# Interface mutations in a minibinder against a bacterial PIN domain protein

A valine near the start of a helix stood out in the binding site of the target, a bacterial PIN domain-containing protein, as a hydrophobic side chain among arginines and aspartates. The binder was a helical miniprotein of 81 residues. All structures and binding outcomes described here were computed, and none came from experiment.

Target sequence: MTRYVVDAGVVLRLAAEGVVVGGDDELLAPTLVRSQTLSLLHEAVQRGDLTAGEGRERLTAVNAVLQRTRLLGDAVLRRTAWDLATRLGWASTYDAEYLALTRLQGDAFVTLDPELARRAADEVTTAPYEALG

Starting binder sequence: QPVFDNLDDEASFARMARYVLRRYDREEGAGFGDAEIEELVPLLLAQYRDADDPRAFGKDLADSKPRRFGRYLAAVLEQAQ

In silico complex, binder last:
Amino acid sequence: MTRYVVDAGVVLRLAAEGVVVGGDDELLAPTLVRSQTLSLLHEAVQRGDLTAGEGRERLTAVNAVLQRTRLLGDAVLRRTAWDLATRLGWASTYDAEYLALTRLQGDAFVTLDPELARRAADEVTTAPYEALG
Amino acid sequence: QPVFDNLDDEASFARMARYVLRRYDREEGAGFGDAEIEELVPLLLAQYRDADDPRAFGKDLADSKPRRFGRYLAAVLEQAQ
């Protein structure tokens, strides 16, 4: 019964692999994840990693993952993310939203980005992608 | 445990918030009386009004274990200062 905060890259991988997260575990993400997954998927189509048809099919799978993900956003989350990004020296607050959500409502943060995982581990509990399957 | 499926308005959220605050006090020993709970409900209600998805926000708070809810409540109180 673990609440995993997942970033856009993890959502895309869950969709690509058809992973259904275990019945007792929950997925959380900031509402920002909707826009990030859409953009990353479209970028993959534009650079030729997927055909247009594959992209549309994958978008359906991404939406199914997001429907099973608790999407959260409020002023407390955003203020926490702002303060965290400032302390870490990050120009953008986007990654900090995932860390803030993990701190406030989650048990562990999951990312496929090894540099982000390294930086996040000083701030929150992290888990490997394989914990989701 | 109560099921909070209809967190679509402020009154239903406020009922849930009182329940969650009493549960938190019972399990974590916060020492809340009725007056303290009534002072805290408006702070949580402000977050409900601002939430991107108020229903998901309400359900997440209702489902949070008391220790996890306590982390969120602490942030609300810090930021209200």
């Amino acid at each position: 019964m673990t609440r995993y905060v997942v970033d856009a890259g993890v959502v895309l991988r869950l969709a690509a692999e058809g992973v259904v997260v275990g019945g007792d575990d929950e997925l959380l993400a900031p509402t920002l994840v909707r826009s990030q997954t859409l953009s990353l998927l479209h970028e993959a189509v534009q650079r030729g990693d997927l055909t247009a048809g594959e992209g549309r099919e994958r978008l359906t799978a991404v939406n199914a993952v997001l429907q099973r993900t608790r999407l959260l956003g409020d002023a407390v989350l955003r203020r926490t993310a702002w303060d965290l990004a400032t302390r870490l020296g990050w120009a953008s607050t986007y990654d900090a939203e995932y860390l803030a959500l993990t701190r406030l409502q989650g048990d562990a943060f999951v990312t496929l980005d090894p540099e982000l995982a390294r930086r996040a581990a000083d701030e929150v509990t992290t888990a490997p992608y394989e914990a989701l399957g | 445990q109560p099921v909070f499926d209809n967190l679509d308005d402020e009154a239903s959220f406020a009922r849930m918030a009182r329940y969650v605050l009493r549960r938190y006090d019972r399990e974590e020993g916060a020492g809340f009386g009725d007056a303290e709970i009534e002072e805290l409900v408006p702070l949580l209600l402000a977050q409900y009004r601002d939430a991107d998805d108020p229903r998901a926000f309400g359900k997440d708070l209702a489902d949070s274990k008391p220790r996890r809810f306590g982390r969120y409540l602490a942030a609300v109180l810090e930021q209200a200062q």

In the starting model, binder helix 2 and the following loop lay against target T31 and the stretch from G73 to R78. Helix 3 faced target R3, R70 and L72, while helix 4 reached target V76 and the segment from R103 to D107. Each variant was made from the running best and compared with it.

## 1. A to D at position 51 and R to L at position 71

Binder A51, in a loop, grazed target G73 and D74, while R71 in helix 4 hydrogen-bonded to the backbone of target R103 and G106. Modeling suggested that the pair of mutations greatly loosened binding, and neither was kept. No reliable pose emerged. Losing the arginine's hydrogen bonds or placing an acid near target D74 could each have been responsible.

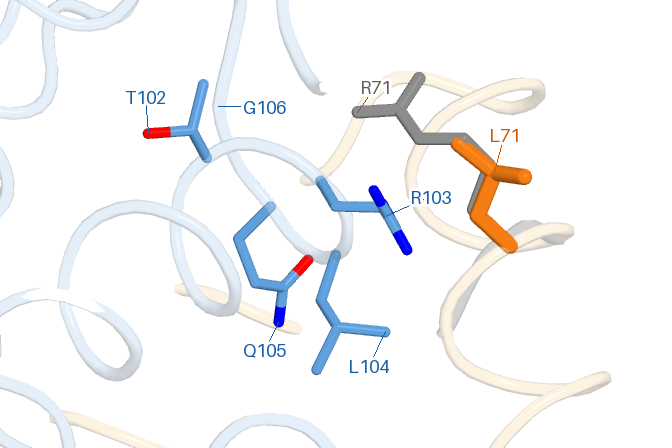
R to L at position 71, laid onto the earlier design's pose beside target T102 to G106, with the old side chain gray, the new one orange and target residues blue. Throughout, dashed lines are the polar contacts of just the one model drawn; the text counts only contacts that most of the models share.

## 2. D to E at position 63

Binder D63 in helix 3 formed a salt bridge with target R70 and lay near the like-charged E26. With glutamate introduced, predicted affinity held steady, and D63 stayed. The longer acid had the same charged neighbors, which probably explained the tie, although binder S64 lost its hydrogen bond to target R3.

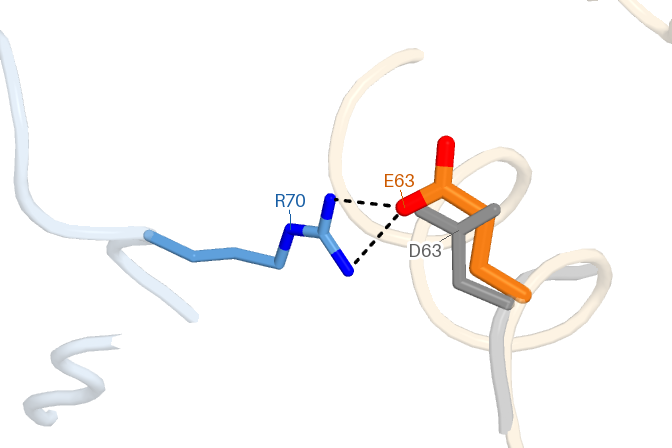
D to E at position 63, with target R70.

## 3. Y to M at position 72

Binder Y72 in helix 4 hydrogen-bonded to target D74 and rested against D74, V76 and Q105. Predicted binding with methionine worsened sharply, so tyrosine was retained. The variant could not be placed reliably on the target. A flexible thioether may have been a poor substitute for the broad, rigid ring.

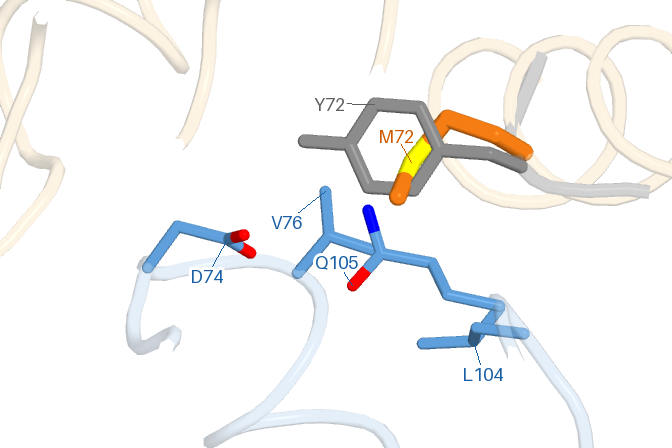
Y to M at position 72, with target D74, V76, L104 and Q105.

## 4. Q to D at position 47 and Y to W at position 48

In helix 2, binder Q47 lay against target V76 and hydrogen-bonded to its backbone, whereas Y48 had no persistent target contact. With both mutations in place, the binder was predicted to outbind the running best, and both were carried forward.

D47 hydrogen-bonded to the backbone of target A75 and V76 and packed against D74 and V76, while W48 stayed out of the interface. Backbone NH groups at the start of a helix suit a carboxylate, which may have outweighed repulsion from target D74. Binder R68 gained contact with target G106, while binder D60, S64 and Y72 lost hydrogen bonds to target Q105, R3 and D74, respectively. This variant alone could not separate the two mutations.

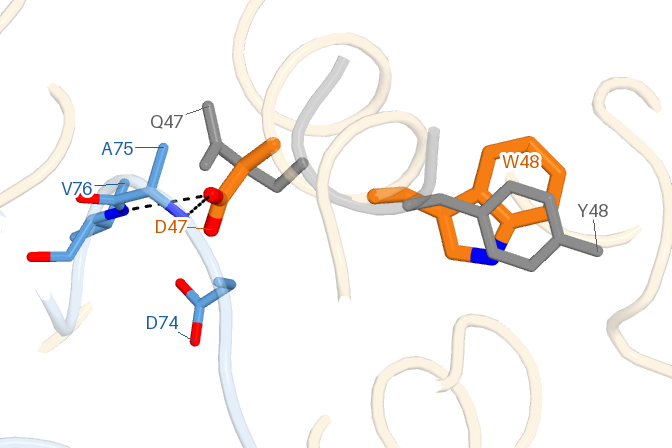
Q to D at position 47 and Y to W at position 48, with target D74, A75 and V76.

## 5. A to V at position 14

Binder A14 in helix 1 made no lasting contact with the target. The modeled complex suggested that valine did not change binding, and it was not adopted. V14 was likewise outside the interface, consistent with the neutral result.

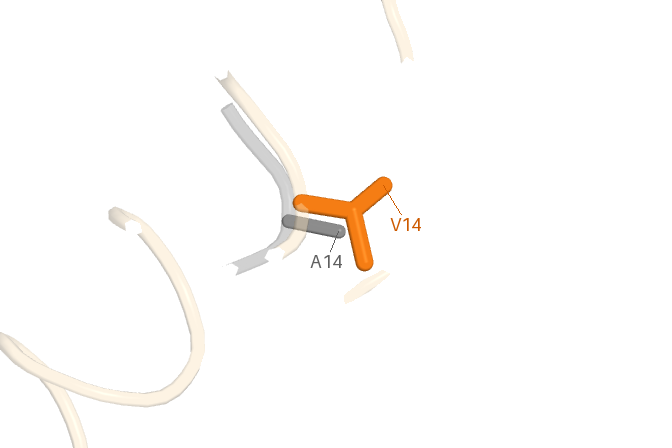
A to V at position 14, with no target residue near enough to be drawn.

## 6. A to E at position 56

Binder A56 in helix 3 only brushed the target strand carrying R70, L71 and L72. With glutamate introduced, predicted affinity rose, and this variant became the running best. E56 lay against target R70 and formed a salt bridge with it, although binder R68 lost contact with target G106. The new charge pair was the likely source of the gain.

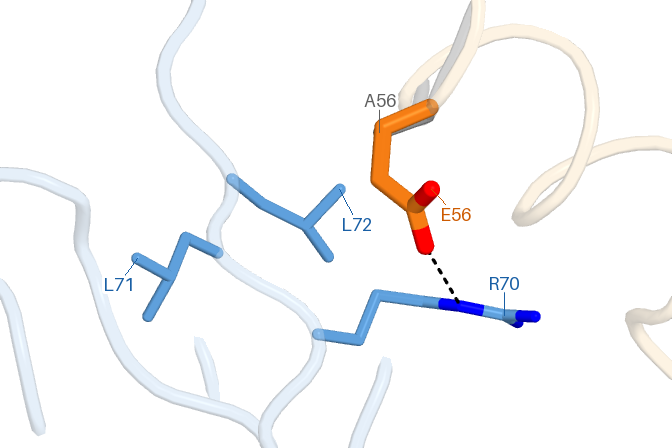
A to E at position 56, with target R70, L71 and L72.

## 7. E to D at position 56

This mutation shortened the binder acid paired with target R70 by one methylene. Predicted binding with aspartate worsened, so E56 stayed. D56 made no salt bridge and scarcely reached the strand. Negative charge was apparently useful here only with enough length to meet the arginine.

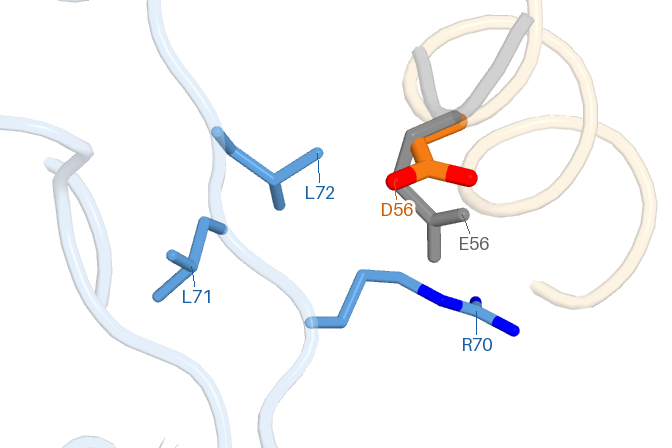
E to D at position 56, with target R70, L71 and L72.

## 8. D to Q at position 47

Binder D47, hydrogen-bonded to the backbone of target A75 and V76, reverted to glutamine while W48 remained. With Q47 in place, the modeled binder appeared to underperform the running best, and D47 was kept.

Glutamine retained the V76 contacts but lost the bond to A75, and binder E56 no longer packed against target R70. Hydrogen bonds returned from binder D60 to target Q105 and from binder Y72 to target D74, evidently without compensating. The reversion isolated a benefit of D47, plausibly from capping the target helix.

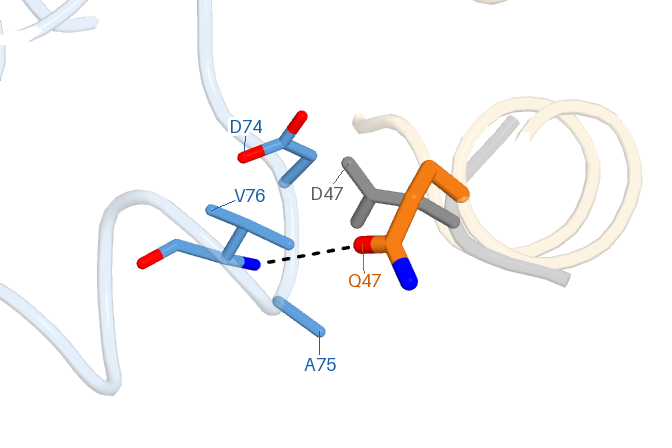
D to Q at position 47, with target D74, A75 and V76.

## 9. E to D at position 56 and R to K at position 68

Binder E56 paired with target R70. Binder R68 in helix 4 formed a salt bridge with target D107 and lay against Q105 and the like-charged R3. Modeling suggested that the two mutations greatly loosened binding, and both were discarded. There was no dependable pose to inspect. Because D56 alone had cost less, lysine probably added to the loss, perhaps for lack of arginine's flat guanidinium group.

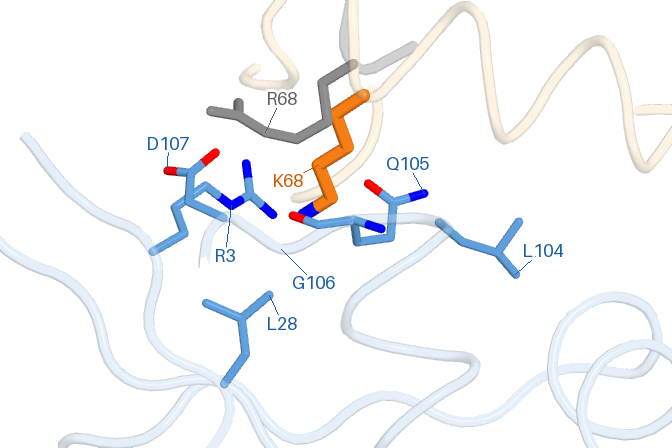
R to K at position 68, laid onto the earlier design's pose near target R3, Q105, G106 and D107.

## 10. D to S at position 60

Binder D60 in helix 3 formed salt bridges with target R3 and R70 and packed against R70 and L72. With serine introduced, computed affinity rose, and S60 was carried forward.

Serine kept that packing and hydrogen-bonded to target R3 and Q105, with its backbone also engaging R3. Binder R68 regained contact with target G106, while E56 kept its salt bridge to target R70 but lost its packing there. A small, neutral hydroxyl may have been easier to bury beside target L72 than a carboxylate, even at the price of salt bridges.

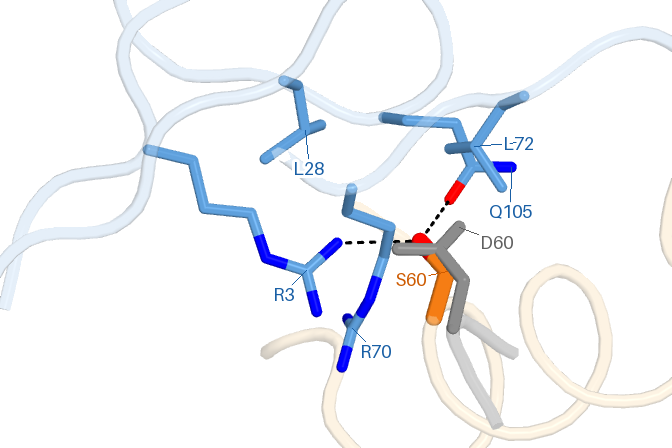
D to S at position 60, with target R3, L28, R70, L72 and Q105.

## 11. L to Y at position 61

Binder L61 in helix 3 made only glancing contact with target Q105. Predicted binding with tyrosine worsened, and leucine stayed. Y61 touched Q105 just as lightly, and binder R71 gained packing against target R103. These contacts did not explain the loss.

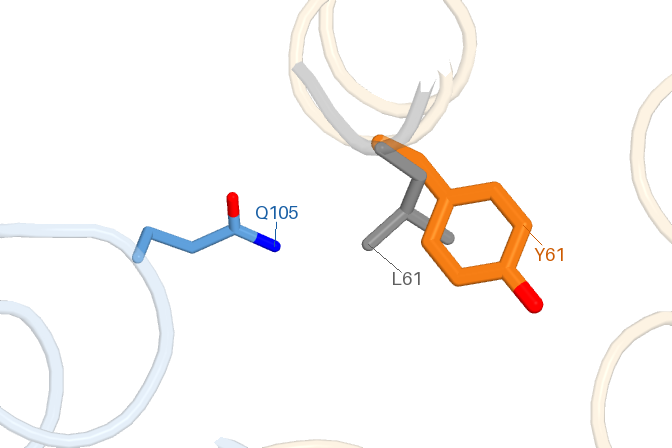
L to Y at position 61, with target Q105.

## 12. D to Y at position 50

Binder D50 in helix 2 touched target A75, hydrogen-bonded to its backbone and formed a salt bridge with R78. With tyrosine in place, the modeled binder appeared to match the running best, so D50 remained. Y50 kept only the packing against A75, suggesting that the polar contacts added little or that the ring offset their loss.

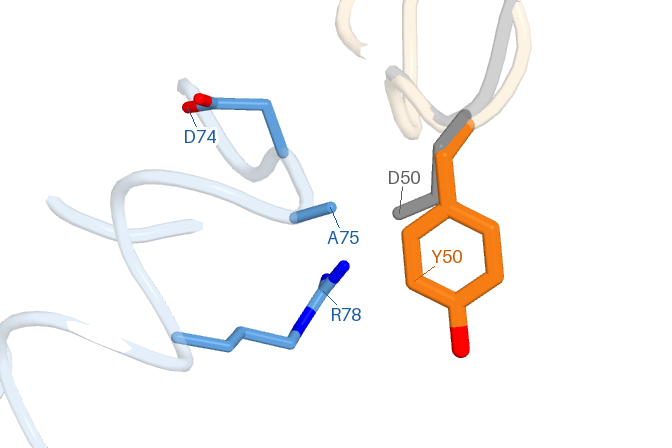
D to Y at position 50, with target D74, A75 and R78.

## 13. S to Y at position 60

Binder S60 hydrogen-bonded to target R3 and Q105 and sat against R70 and L72. The modeled complex suggested that tyrosine greatly loosened binding, and serine was retained.

Y60 contacted target R3, L28, R70, L72 and Q105, with hydrogen bonds to R3 and the Q105 backbone, while binder R68 lost contact with target G106. Despite its wider reach, the ring probably crowded a space better suited to a small residue.

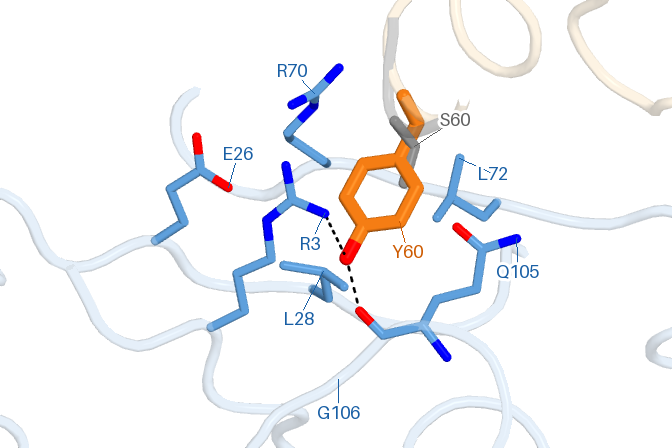
S to Y at position 60, with target R3, L28, R70, L72 and Q105.

## 14. D to V at position 47

Binder D47 engaged the backbone of target A75 and V76. With valine introduced, predicted affinity fell steeply, and aspartate stayed. No trustworthy pose was obtained. A valine side chain cannot accept hydrogen bonds, so the result fitted the capping interpretation, under which glutamine was a partial substitute and valine none at all.

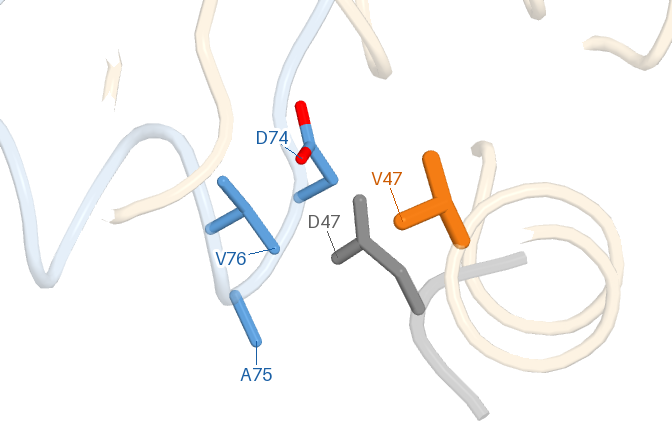
D to V at position 47, laid onto the earlier design's pose beside target D74, A75 and V76.

## 15. F to Y at position 57

Binder F57 in helix 3 rested against target D74. Predicted binding with tyrosine worsened, and F57 was kept. Y57 made the same contact, and binder D63 came close to the like-charged target E26. The added hydroxyl found no hydrogen-bond partner on the target and may have been costly to bury.

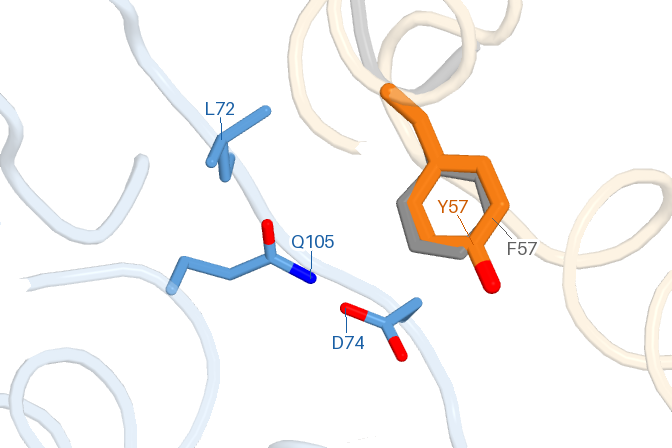
F to Y at position 57, with target L72, D74 and Q105.

## 16. Y to L at position 72

In the running best, binder Y72 packed against target V76 and no longer hydrogen-bonded to D74. With leucine in place, the binder was predicted to underperform by a wide margin, and tyrosine stayed.

The leucine only skimmed target V76 and L104. Binder D47 and Q79 lost their hydrogen bonds to the V76 backbone, and S60 lost its packing against target R70. Together with the methionine result, this suggested that the aromatic ring helped seat the surrounding interface.

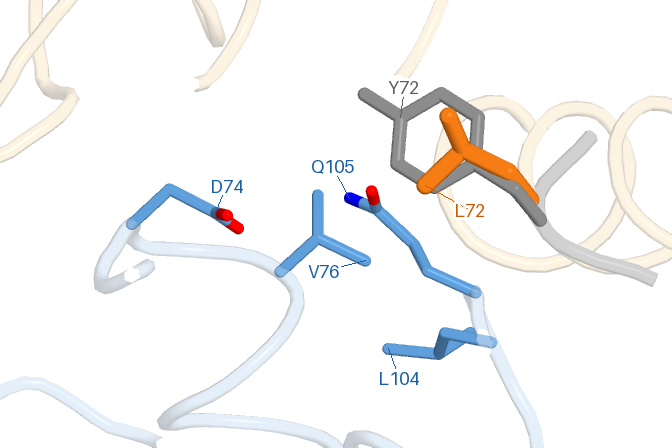
Y to L at position 72, with target D74, V76, L104 and Q105.

## The final design and the target's preferences

Variant 10 was the best overall and was predicted to bind far better than the starting design. It carried Q to D at position 47, Y to W at position 48, A to E at position 56 and D to S at position 60, and its interface was modeled with confidence.

Final binder sequence: QPVFDNLDDEASFARMARYVLRRYDREEGAGFGDAEIEELVPLLLADWRDADDPREFGKSLADSKPRRFGRYLAAVLEQAQ

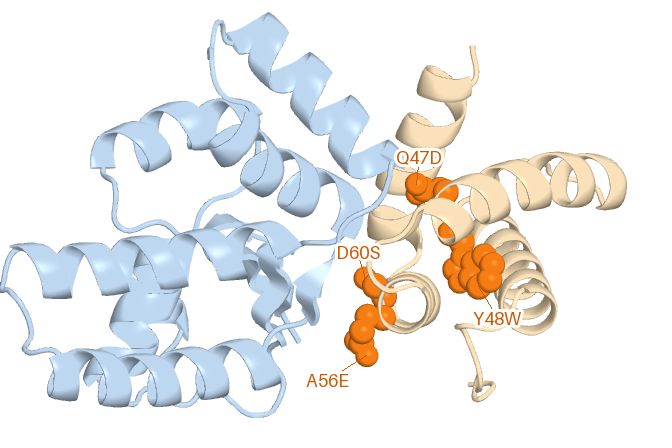
The final complex, with the target pale blue, the binder pale orange and side chains that differ from the start as orange spheres.

Around target D74 to V76, the predictions favored a binder with aspartate at position 47 to meet the backbone, tyrosine at 72 against V76, and phenylalanine at 57 against D74. Near target R3 and R70, they favored the long acid glutamate at 56 and a small, polar serine at 60. Arginines at binder positions 68 and 71 appeared worth keeping opposite target R103 to D107, although neither was mutated alone. Binder D52 and Q79 also made interface hydrogen bonds but were never varied, and W48 had no demonstrated role of its own.

Positions 14, 50 and 63 tolerated the substitutions tried. The predictions disfavored glutamine and especially valine at 47, a short side chain at 56, tyrosine at 57 or 61, a bulky ring at 60, and methionine or leucine in place of the aromatic ring at 72.